Designing a minibinder against a Lachnospiraceae alpha/beta hydrolase

A phenylalanine flanked in sequence by an aspartate and a lysine sets an aromatic ring between opposite charges on this alpha/beta hydrolase from a Lachnospiraceae bacterium. It belongs to a largely helical site, the target of a 64-residue minibinder. All structures and binding outcomes here are computed, and none has been measured.

Target sequence, possibly one domain of the protein: MEETKEKYAVFFPGIGYHKDKPLLYYSSRLLQTYGYQNHFIQYHDLPQKVKGDEEMMKKAFQIAFTQAVEQLEAVDFNRFKEIIFVGKSIGTVVAAKYVEDFKIRARQIWYTPVERTFSFAGVDADKNIISFLGDADNWSDVERDKQMAEEKGIRQYMYPDSNHSLETDDVIKNIEIIRDVMDKTKGFIK

Starting binder sequence: MSKFAREFLKLTAGLDTGAKETRKEIRAFLKKNRKEVSKLNPNTRADRLIQRLADELEEEEEEE

This is the structural model for those sequences.
Amino acid sequence: MEETKEKYAVFFPGIGYHKDKPLLYYSSRLLQTYGYQNHFIQYHDLPQKVKGDEEMMKKAFQIAFTQAVEQLEAVDFNRFKEIIFVGKSIGTVVAAKYVEDFKIRARQIWYTPVERTFSFAGVDADKNIISFLGDADNWSDVERDKQMAEEKGIRQYMYPDSNHSLETDDVIKNIEIIRDVMDKTKGFIK
Amino acid sequence: MSKFAREFLKLTAGLDTGAKETRKEIRAFLKKNRKEVSKLNPNTRADRLIQRLADELEEEEEEE
Repeated sequence: MEETKEKYAVFFPGIGYHKDKPLLYYSSRLLQTYGYQNHFIQYHDLPQKVKGDEEMMKKAFQIAFTQAVEQLEAVDFNRFKEIIFVGKSIGTVVAAKYVEDFKIRARQIWYTPVERTFSFAGVDADKNIISFLGDADNWSDVERDKQMAEEKGIRQYMYPDSNHSLETDDVIKNIEIIRDVMDKTKGFIK
Repeated sequence: MSKFAREFLKLTAGLDTGAKETRKEIRAFLKKNRKEVSKLNPNTRADRLIQRLADELEEEEEEE
């Protein structure tokens, strides 16, 4: 009876970083608060031990991207006035590649992007992308990621001593980091 | 999604499809599979992407 919501969000998880983990859980709840209809990509049969193995990481990306395309086939993105893609780690590469290949008018939230993610940042990345990265993240060359964000004008927030989950060895500090990340995410969503 | 579309997406997943060297590799793949390209289904997003790239690459070759 009522029209469907005019705001749509797609979540692209990482390998082993699922929708119930803090970055994806809280950002999905924020998007719901702002009226977004959330769609979570669910990967199947991904290689699981890919850190430091370029060939296995490439295979994981190929499988994840293909599955995301299949799972989004029924979505008509033209019916939505606002679209946000939220990625975690390898999921940021999937999201960015999807936006680039299929010309989706979507803003993007990148939680712990990797070097390859920046290859797919399109025009107006300074307006359409917000990024969050830990300076102790050993899944990518953090200094190179900083340089690429600067070159493209991407708003990227860096967190000291934080790993690929934006976590330190101090649980209370991790809660403070999540609060700050969600404050900035909230400002981007508005 | 067809087996051909799935193979194409895997081939191009890590590639910038706008880069000159990438487009040469895609062109070679599409020429090798021209029978499958002739069967593309315009009702799927993957097939529309493949068709768009095939059309663009043919136009580029003719202009050069």

The target's phenylalanine is F102, between D101 and K103. The binder faces the site with helix 1, the loop after it and helix 4. Substitutions are always in the binder, and each variant is compared with the parent sequence, the best design up to that point.

Is the M1S+T44A variant worse at binding than the parent sequence? Yes, it is predicted to be worse. At the binder's N-terminus, M1 rests against target V69 and E70, whereas the short, polar serine keeps no lasting contact. Loop position 44 only grazes target E73 as either threonine or alanine. Losing the methionine's nonpolar reach is the likelier cause, though the substitutions are not tested separately.

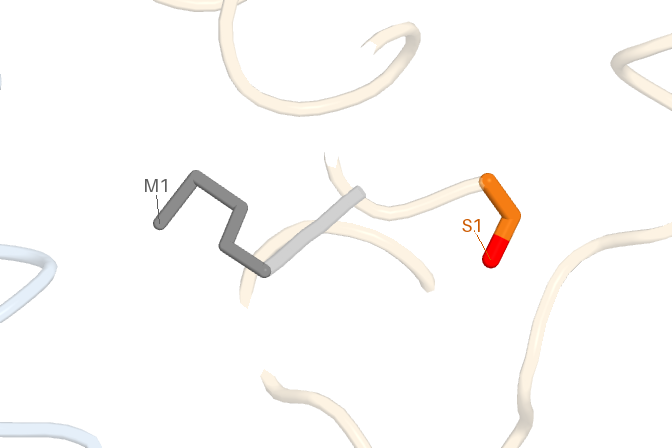
M1S with the old binder laid onto the new pose, in close-up colours of gray for the old side chain, orange for the new and blue for target residues, none of which is near enough to draw here. Dashes in these pictures mark polar contacts in a single prediction; the text counts only contacts that most of the models share.

How does M1R+R45W change binding to the target? It erodes predicted binding severely. In the parent, helix 4 residue R45 hydrogen-bonds to target Y98 and the backbone of L72 and V75, makes a backbone hydrogen bond with E73, and lies against F77 and F102. The variant cannot be placed reliably, so its contacts are unknown. A rigid tryptophan probably cannot reproduce that polar network, but the new charge at position 1 may also contribute.

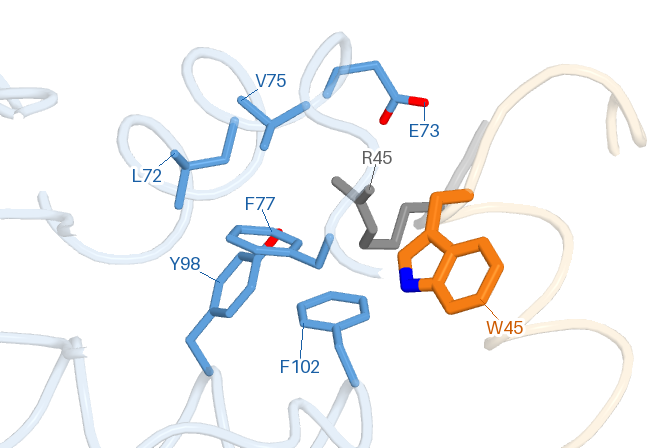
R45W laid onto the earlier design's pose, with target L72, E73, V75, F77, Y98 and F102.

What effect does T17I+R45K have on how well the binder recognises the target? Predicted recognition improves. Loop residue T17 only brushes target K97 and D101, while isoleucine settles against D101. K45 keeps hydrogen bonds with target E73 and V75 and lies along E73 and F102, though in this model it lacks arginine's links to L72, F77 and Y98. Better nonpolar fit at 17 or a slimmer cation at 45 could explain the gain. Both substitutions enter the parent sequence.

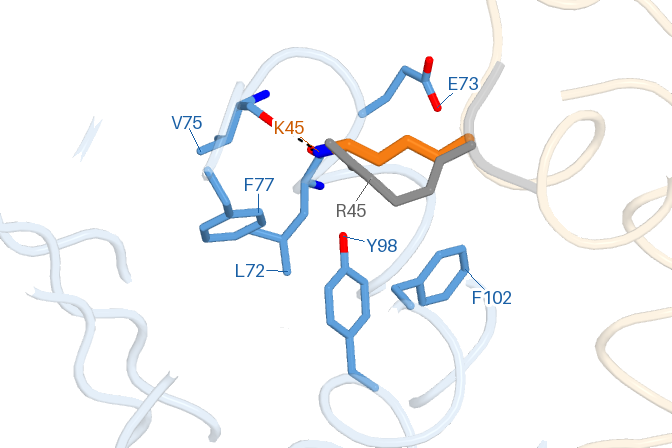
R45K among target L72, E73, V75, F77, Y98 and F102.

Does L15M bind less well than the parent sequence? No, the predictions are comparable. This loop position makes a backbone hydrogen bond to target K97 with either residue, which suggests that the main chain matters more than the choice of hydrophobic side chain. The parent keeps L15.

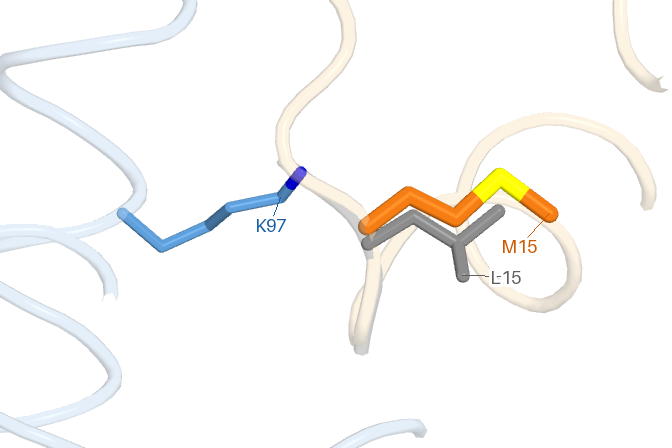
L15M beside target K97.

What does N43H+L49F do to binding? It weakens predicted binding. Loop position 43 stays at the fringe of target E73. In helix 4, F49 meets target D101 and F102 just as leucine does, but its neighbours suffer: binder K45 loses F102, and binder R52 loses its hydrogen bond to the D101 backbone. The larger ring may be nudging the helix out of place.

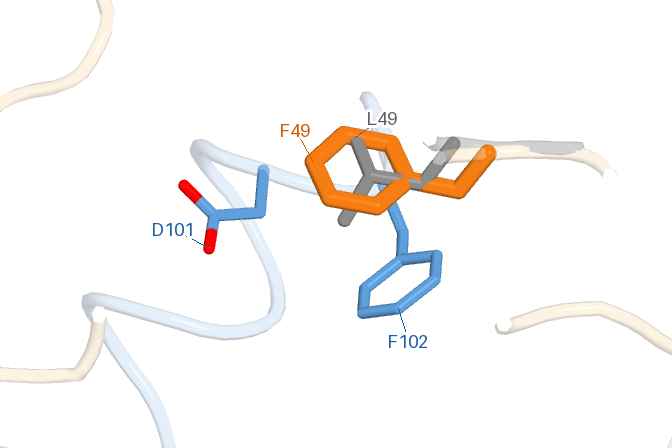
L49F against target D101 and F102.

How does L49I affect recognition of the target? Recognition suffers greatly in the prediction. Leucine spans target D101 and F102, while isoleucine touches only F102. The two are the same size and similarly hydrophobic, so this single substitution points to shape. Isoleucine branches next to the backbone, which probably alters its reach and suits the helix less well.

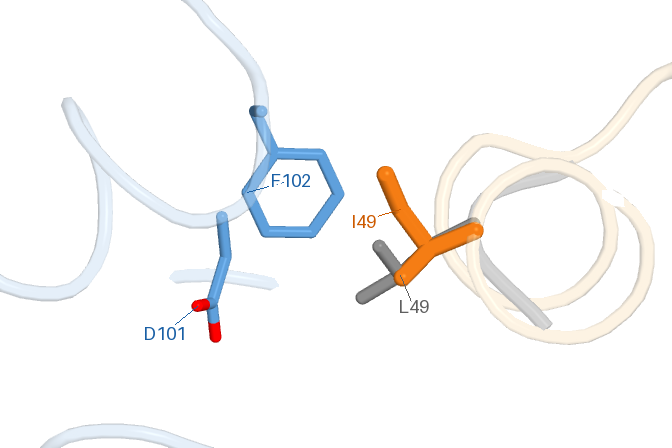
L49I with target D101 and F102.

Is R6K+K45L a poorer binder than the parent sequence? Yes, it is predicted to be far poorer. In helix 1, lysine preserves the salt bridge that R6 makes with target E70. L45 rests against target Y98 and F102 but gives up the hydrogen bonds with E73 and V75. This part of the site appears to need a hydrogen-bond donor as well as a nonpolar stem, although R6K may share the blame.

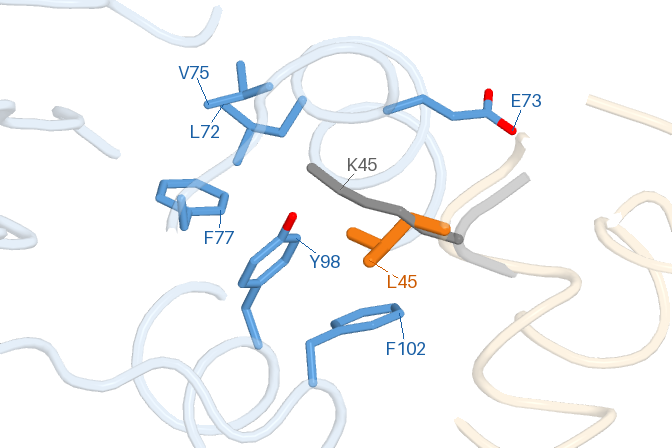
K45L among target L72, E73, V75, F77, Y98 and F102.

How does binding change with L9F+A46I? It declines in the model. In helix 1, L9 touches target V69, and phenylalanine extends to F65 and F102 as well. In helix 4, A46 hardly reaches the target, while isoleucine meets V69 and E73 and makes a backbone hydrogen bond with E73. Elsewhere, however, binder A13 loses target F61, and binder R52 no longer lies against target K103. Two larger side chains near V69 may prop the surfaces apart, so local gains need not help overall.

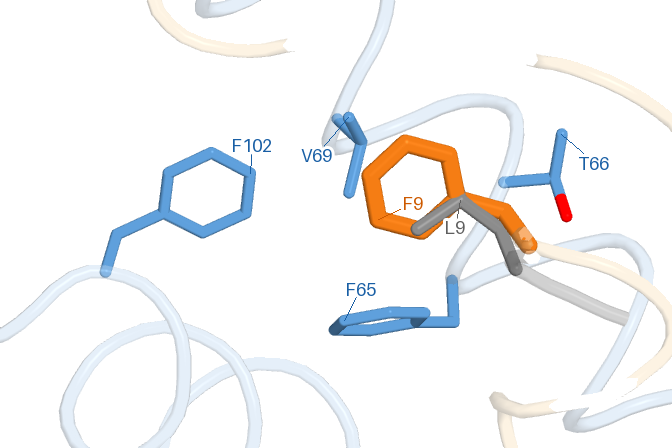
L9F with target F65, T66, V69 and F102.

What happens to recognition with L49K+R52K? Predicted recognition falls sharply. In the parent, L49 covers target D101 and F102, while R52, one helical turn along, hydrogen-bonds to the D101 backbone and lies against K103 despite their like charges. The variant yields no dependable pose. A charge against F102 is plausibly costly, and lysine may not replace arginine's hydrogen bond, but the effects cannot be separated.

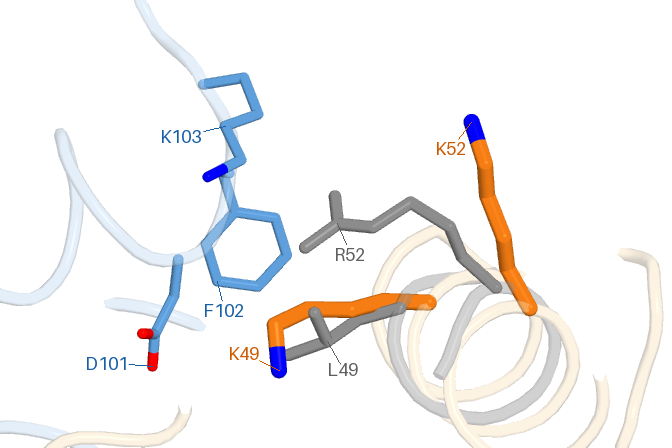
L49K and R52K with target D101, F102 and K103.

Is binding weaker with A13S+R52W than with the parent sequence? Yes, the predicted drop is large. At the end of helix 1, serine keeps alanine's contacts with target F61 and Q62. W52 holds no consistent contact, giving up both the D101 backbone and K103. That makes the loss of arginine the stronger suspect, though a hydroxyl beside F61 could also be unfavourable.

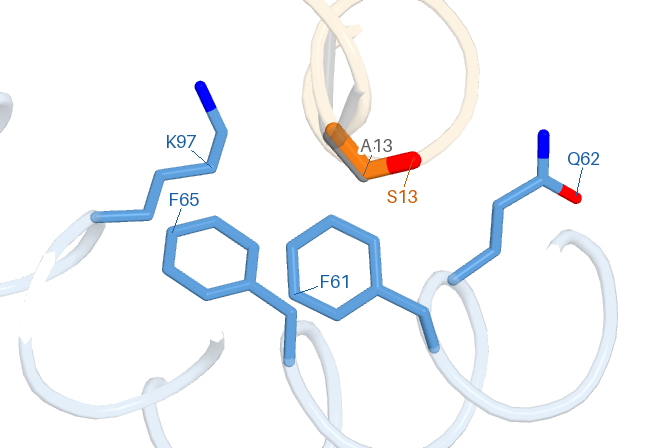
A13S with target F61, Q62, F65 and K97.

How does T44E+R52L alter binding? It erodes predicted binding badly. No trustworthy pose emerges, so only the parent's contacts offer clues. Leucine has no side-chain donor to replace the bond from R52 to the target D101 backbone, and glutamate at 44 brings a negative charge near target E73. Either could hurt.

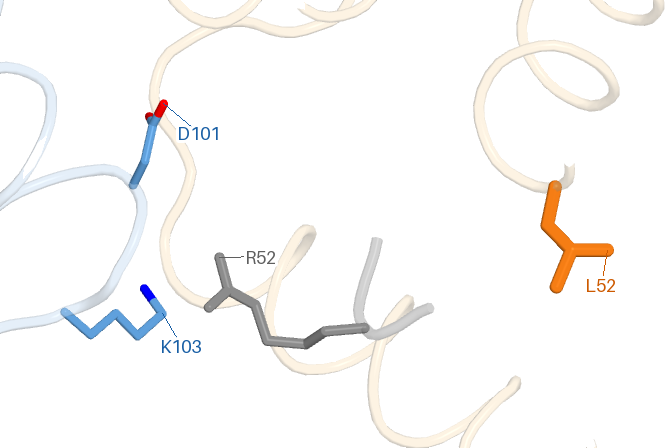
R52L laid onto the earlier design's pose, with target D101 and K103.

What is the effect of G14L on recognition? Predicted recognition improves. Glycine, at the start of the loop after helix 1, only skims target F61, R116 and F120. Leucine reaches K58, F61 and R116, where an aromatic ring and the hydrocarbon stems of basic residues offer a nonpolar surface. Filling this space is the likely source of the gain, and L14 joins the parent sequence.

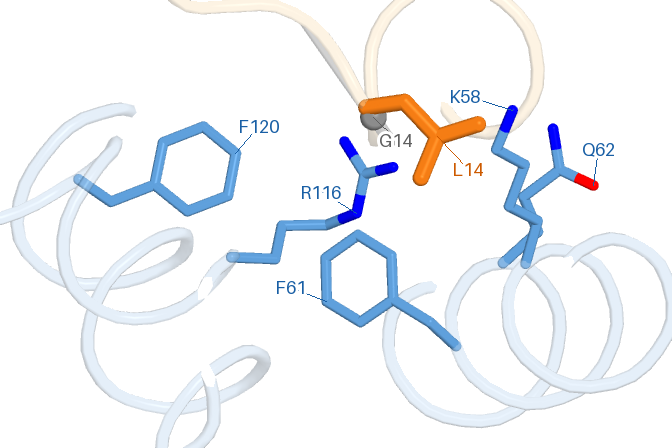
G14L with target K58, F61, Q62, R116 and F120.

Does R6K+L14A bind worse than the parent sequence? Yes, according to the prediction. K6 keeps arginine's contact with target T66 and its salt bridge with E70. A14 makes a backbone hydrogen bond to target R116 but loses leucine's packing against K58, F61 and R116. This fits a need for a sizeable side chain at 14, though a cost from R6K is not excluded.

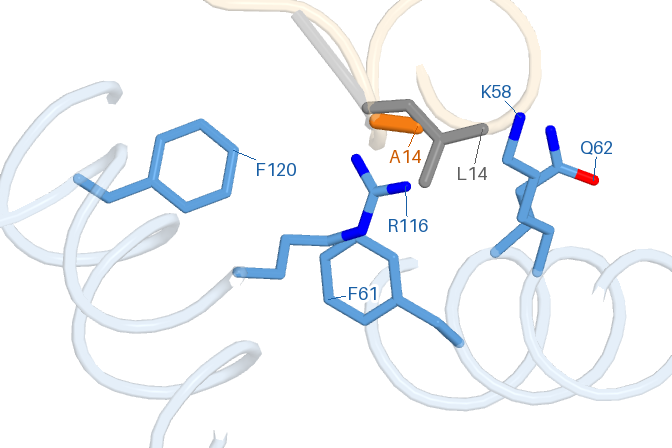
L14A with target K58, F61, Q62, R116 and F120.

What does L15M+D16P do to binding? It boosts predicted binding. M15 retains the backbone hydrogen bond to target K97. D16 only skirts target S119 and F120, whereas proline sits against F120. Its nonpolar ring suits an aromatic partner better than a carboxylate does, and it may also stiffen the loop. Since L15M alone made little difference on an earlier parent, D16P probably supplies the benefit. Both are carried forward.

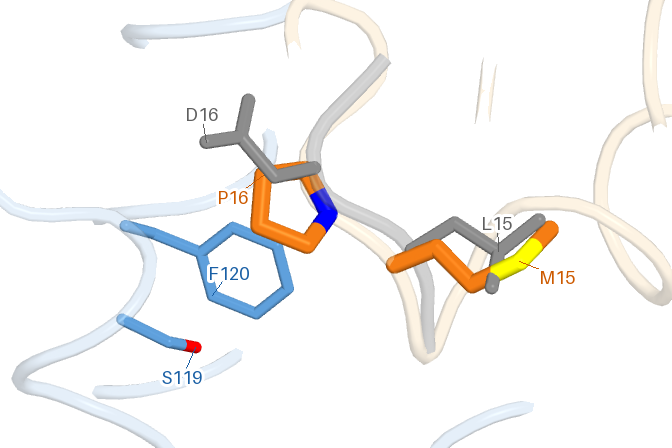
L15M and D16P with target S119 and F120.

How does K10T affect recognition? Recognition looks essentially the same in the model. At this helix 1 position, threonine keeps both the backbone hydrogen bond and the close contact with target Q62, so lysine's length and charge seem dispensable. Binder M1 and R6 gain contact with target T66 without a clear benefit. The parent keeps K10.

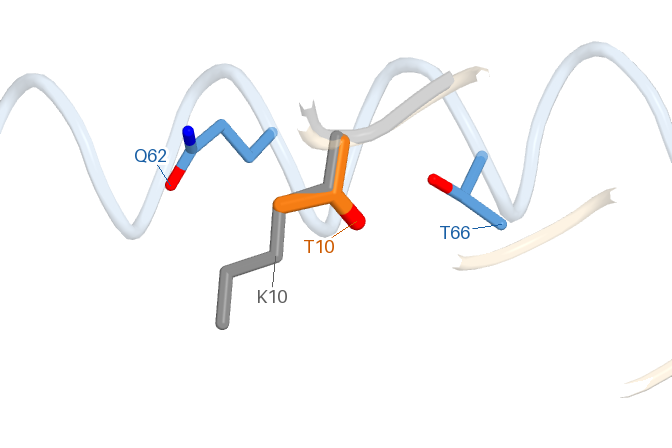
K10T near target Q62 and T66.

Is M1L+L49F worse at binding than the parent sequence? Yes, it is predicted to be worse. L1 keeps target E70 but lets go of V69. F49 again touches target D101 and F102, and again binder K45 loses a contact, this time its hydrogen bond to target Y98. Binder I17 gains a backbone hydrogen bond to target E100. Both variants carrying L49F fare worse, which casts suspicion on the ring.

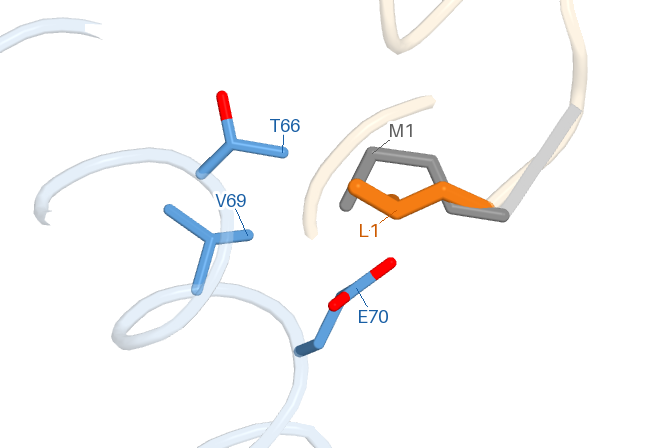
M1L with target T66, V69 and E70.

How does M1L+T12I change binding? It leaves predicted binding about as it is. L1 again keeps only target E70, and I12 in helix 1 preserves threonine's backbone hydrogen bond to target K97. Binder K45 trades its bond to target Y98 for one to the E73 backbone. M1L is tolerated here, which further implicates L49F in the preceding variant, although losing the Y98 bond seems insufficient to explain that decline. The parent is unchanged.

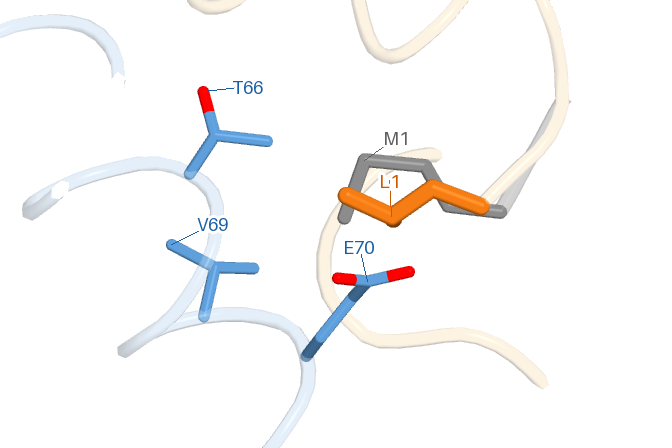
M1L in the M1L+T12I variant, with target T66, V69 and E70.

The best design overall carries G14L+L15M+D16P+T17I+R45K and is predicted to bind far better than the starting binder. Its interface is modelled with confidence, and in it K45 hydrogen-bonds to target L72, E73, V75 and Y98.

Final binder sequence: MSKFAREFLKLTALMPIGAKETRKEIRAFLKKNRKEVSKLNPNTKADRLIQRLADELEEEEEEE

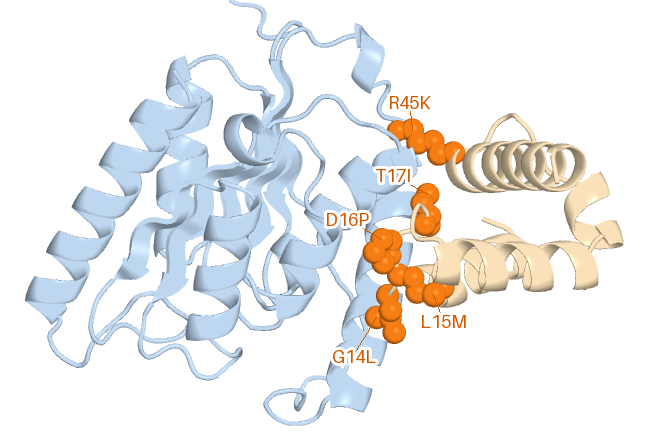
The whole final complex, with the target in pale blue, the binder in pale orange and the side chains that differ from the start as orange spheres.

For this target, the predictions favor a binder whose helix 4 offers a long, basic hydrogen-bond donor at 45 for the backbone around target E73 and V75, leucine at 49 against D101 and F102, and arginine at 52 for the D101 backbone. The case for arginine rests only on paired substitutions. In the loop, they favor nonpolar residues: leucine at 14 for target K58, F61 and R116, proline at 16 for F120, and possibly isoleucine at 17 for D101.

Near the N-terminus, the favored designs keep a hydrophobic residue at 1 and arginine at 6, paired with target E70. Positions 10, 12 and 15 make backbone hydrogen bonds and accept the replacements tried. The predictions argue against leucine or tryptophan at 45, isoleucine, phenylalanine or lysine at 49, replacing R52, shrinking position 14, and enlarging 9 and 46 together.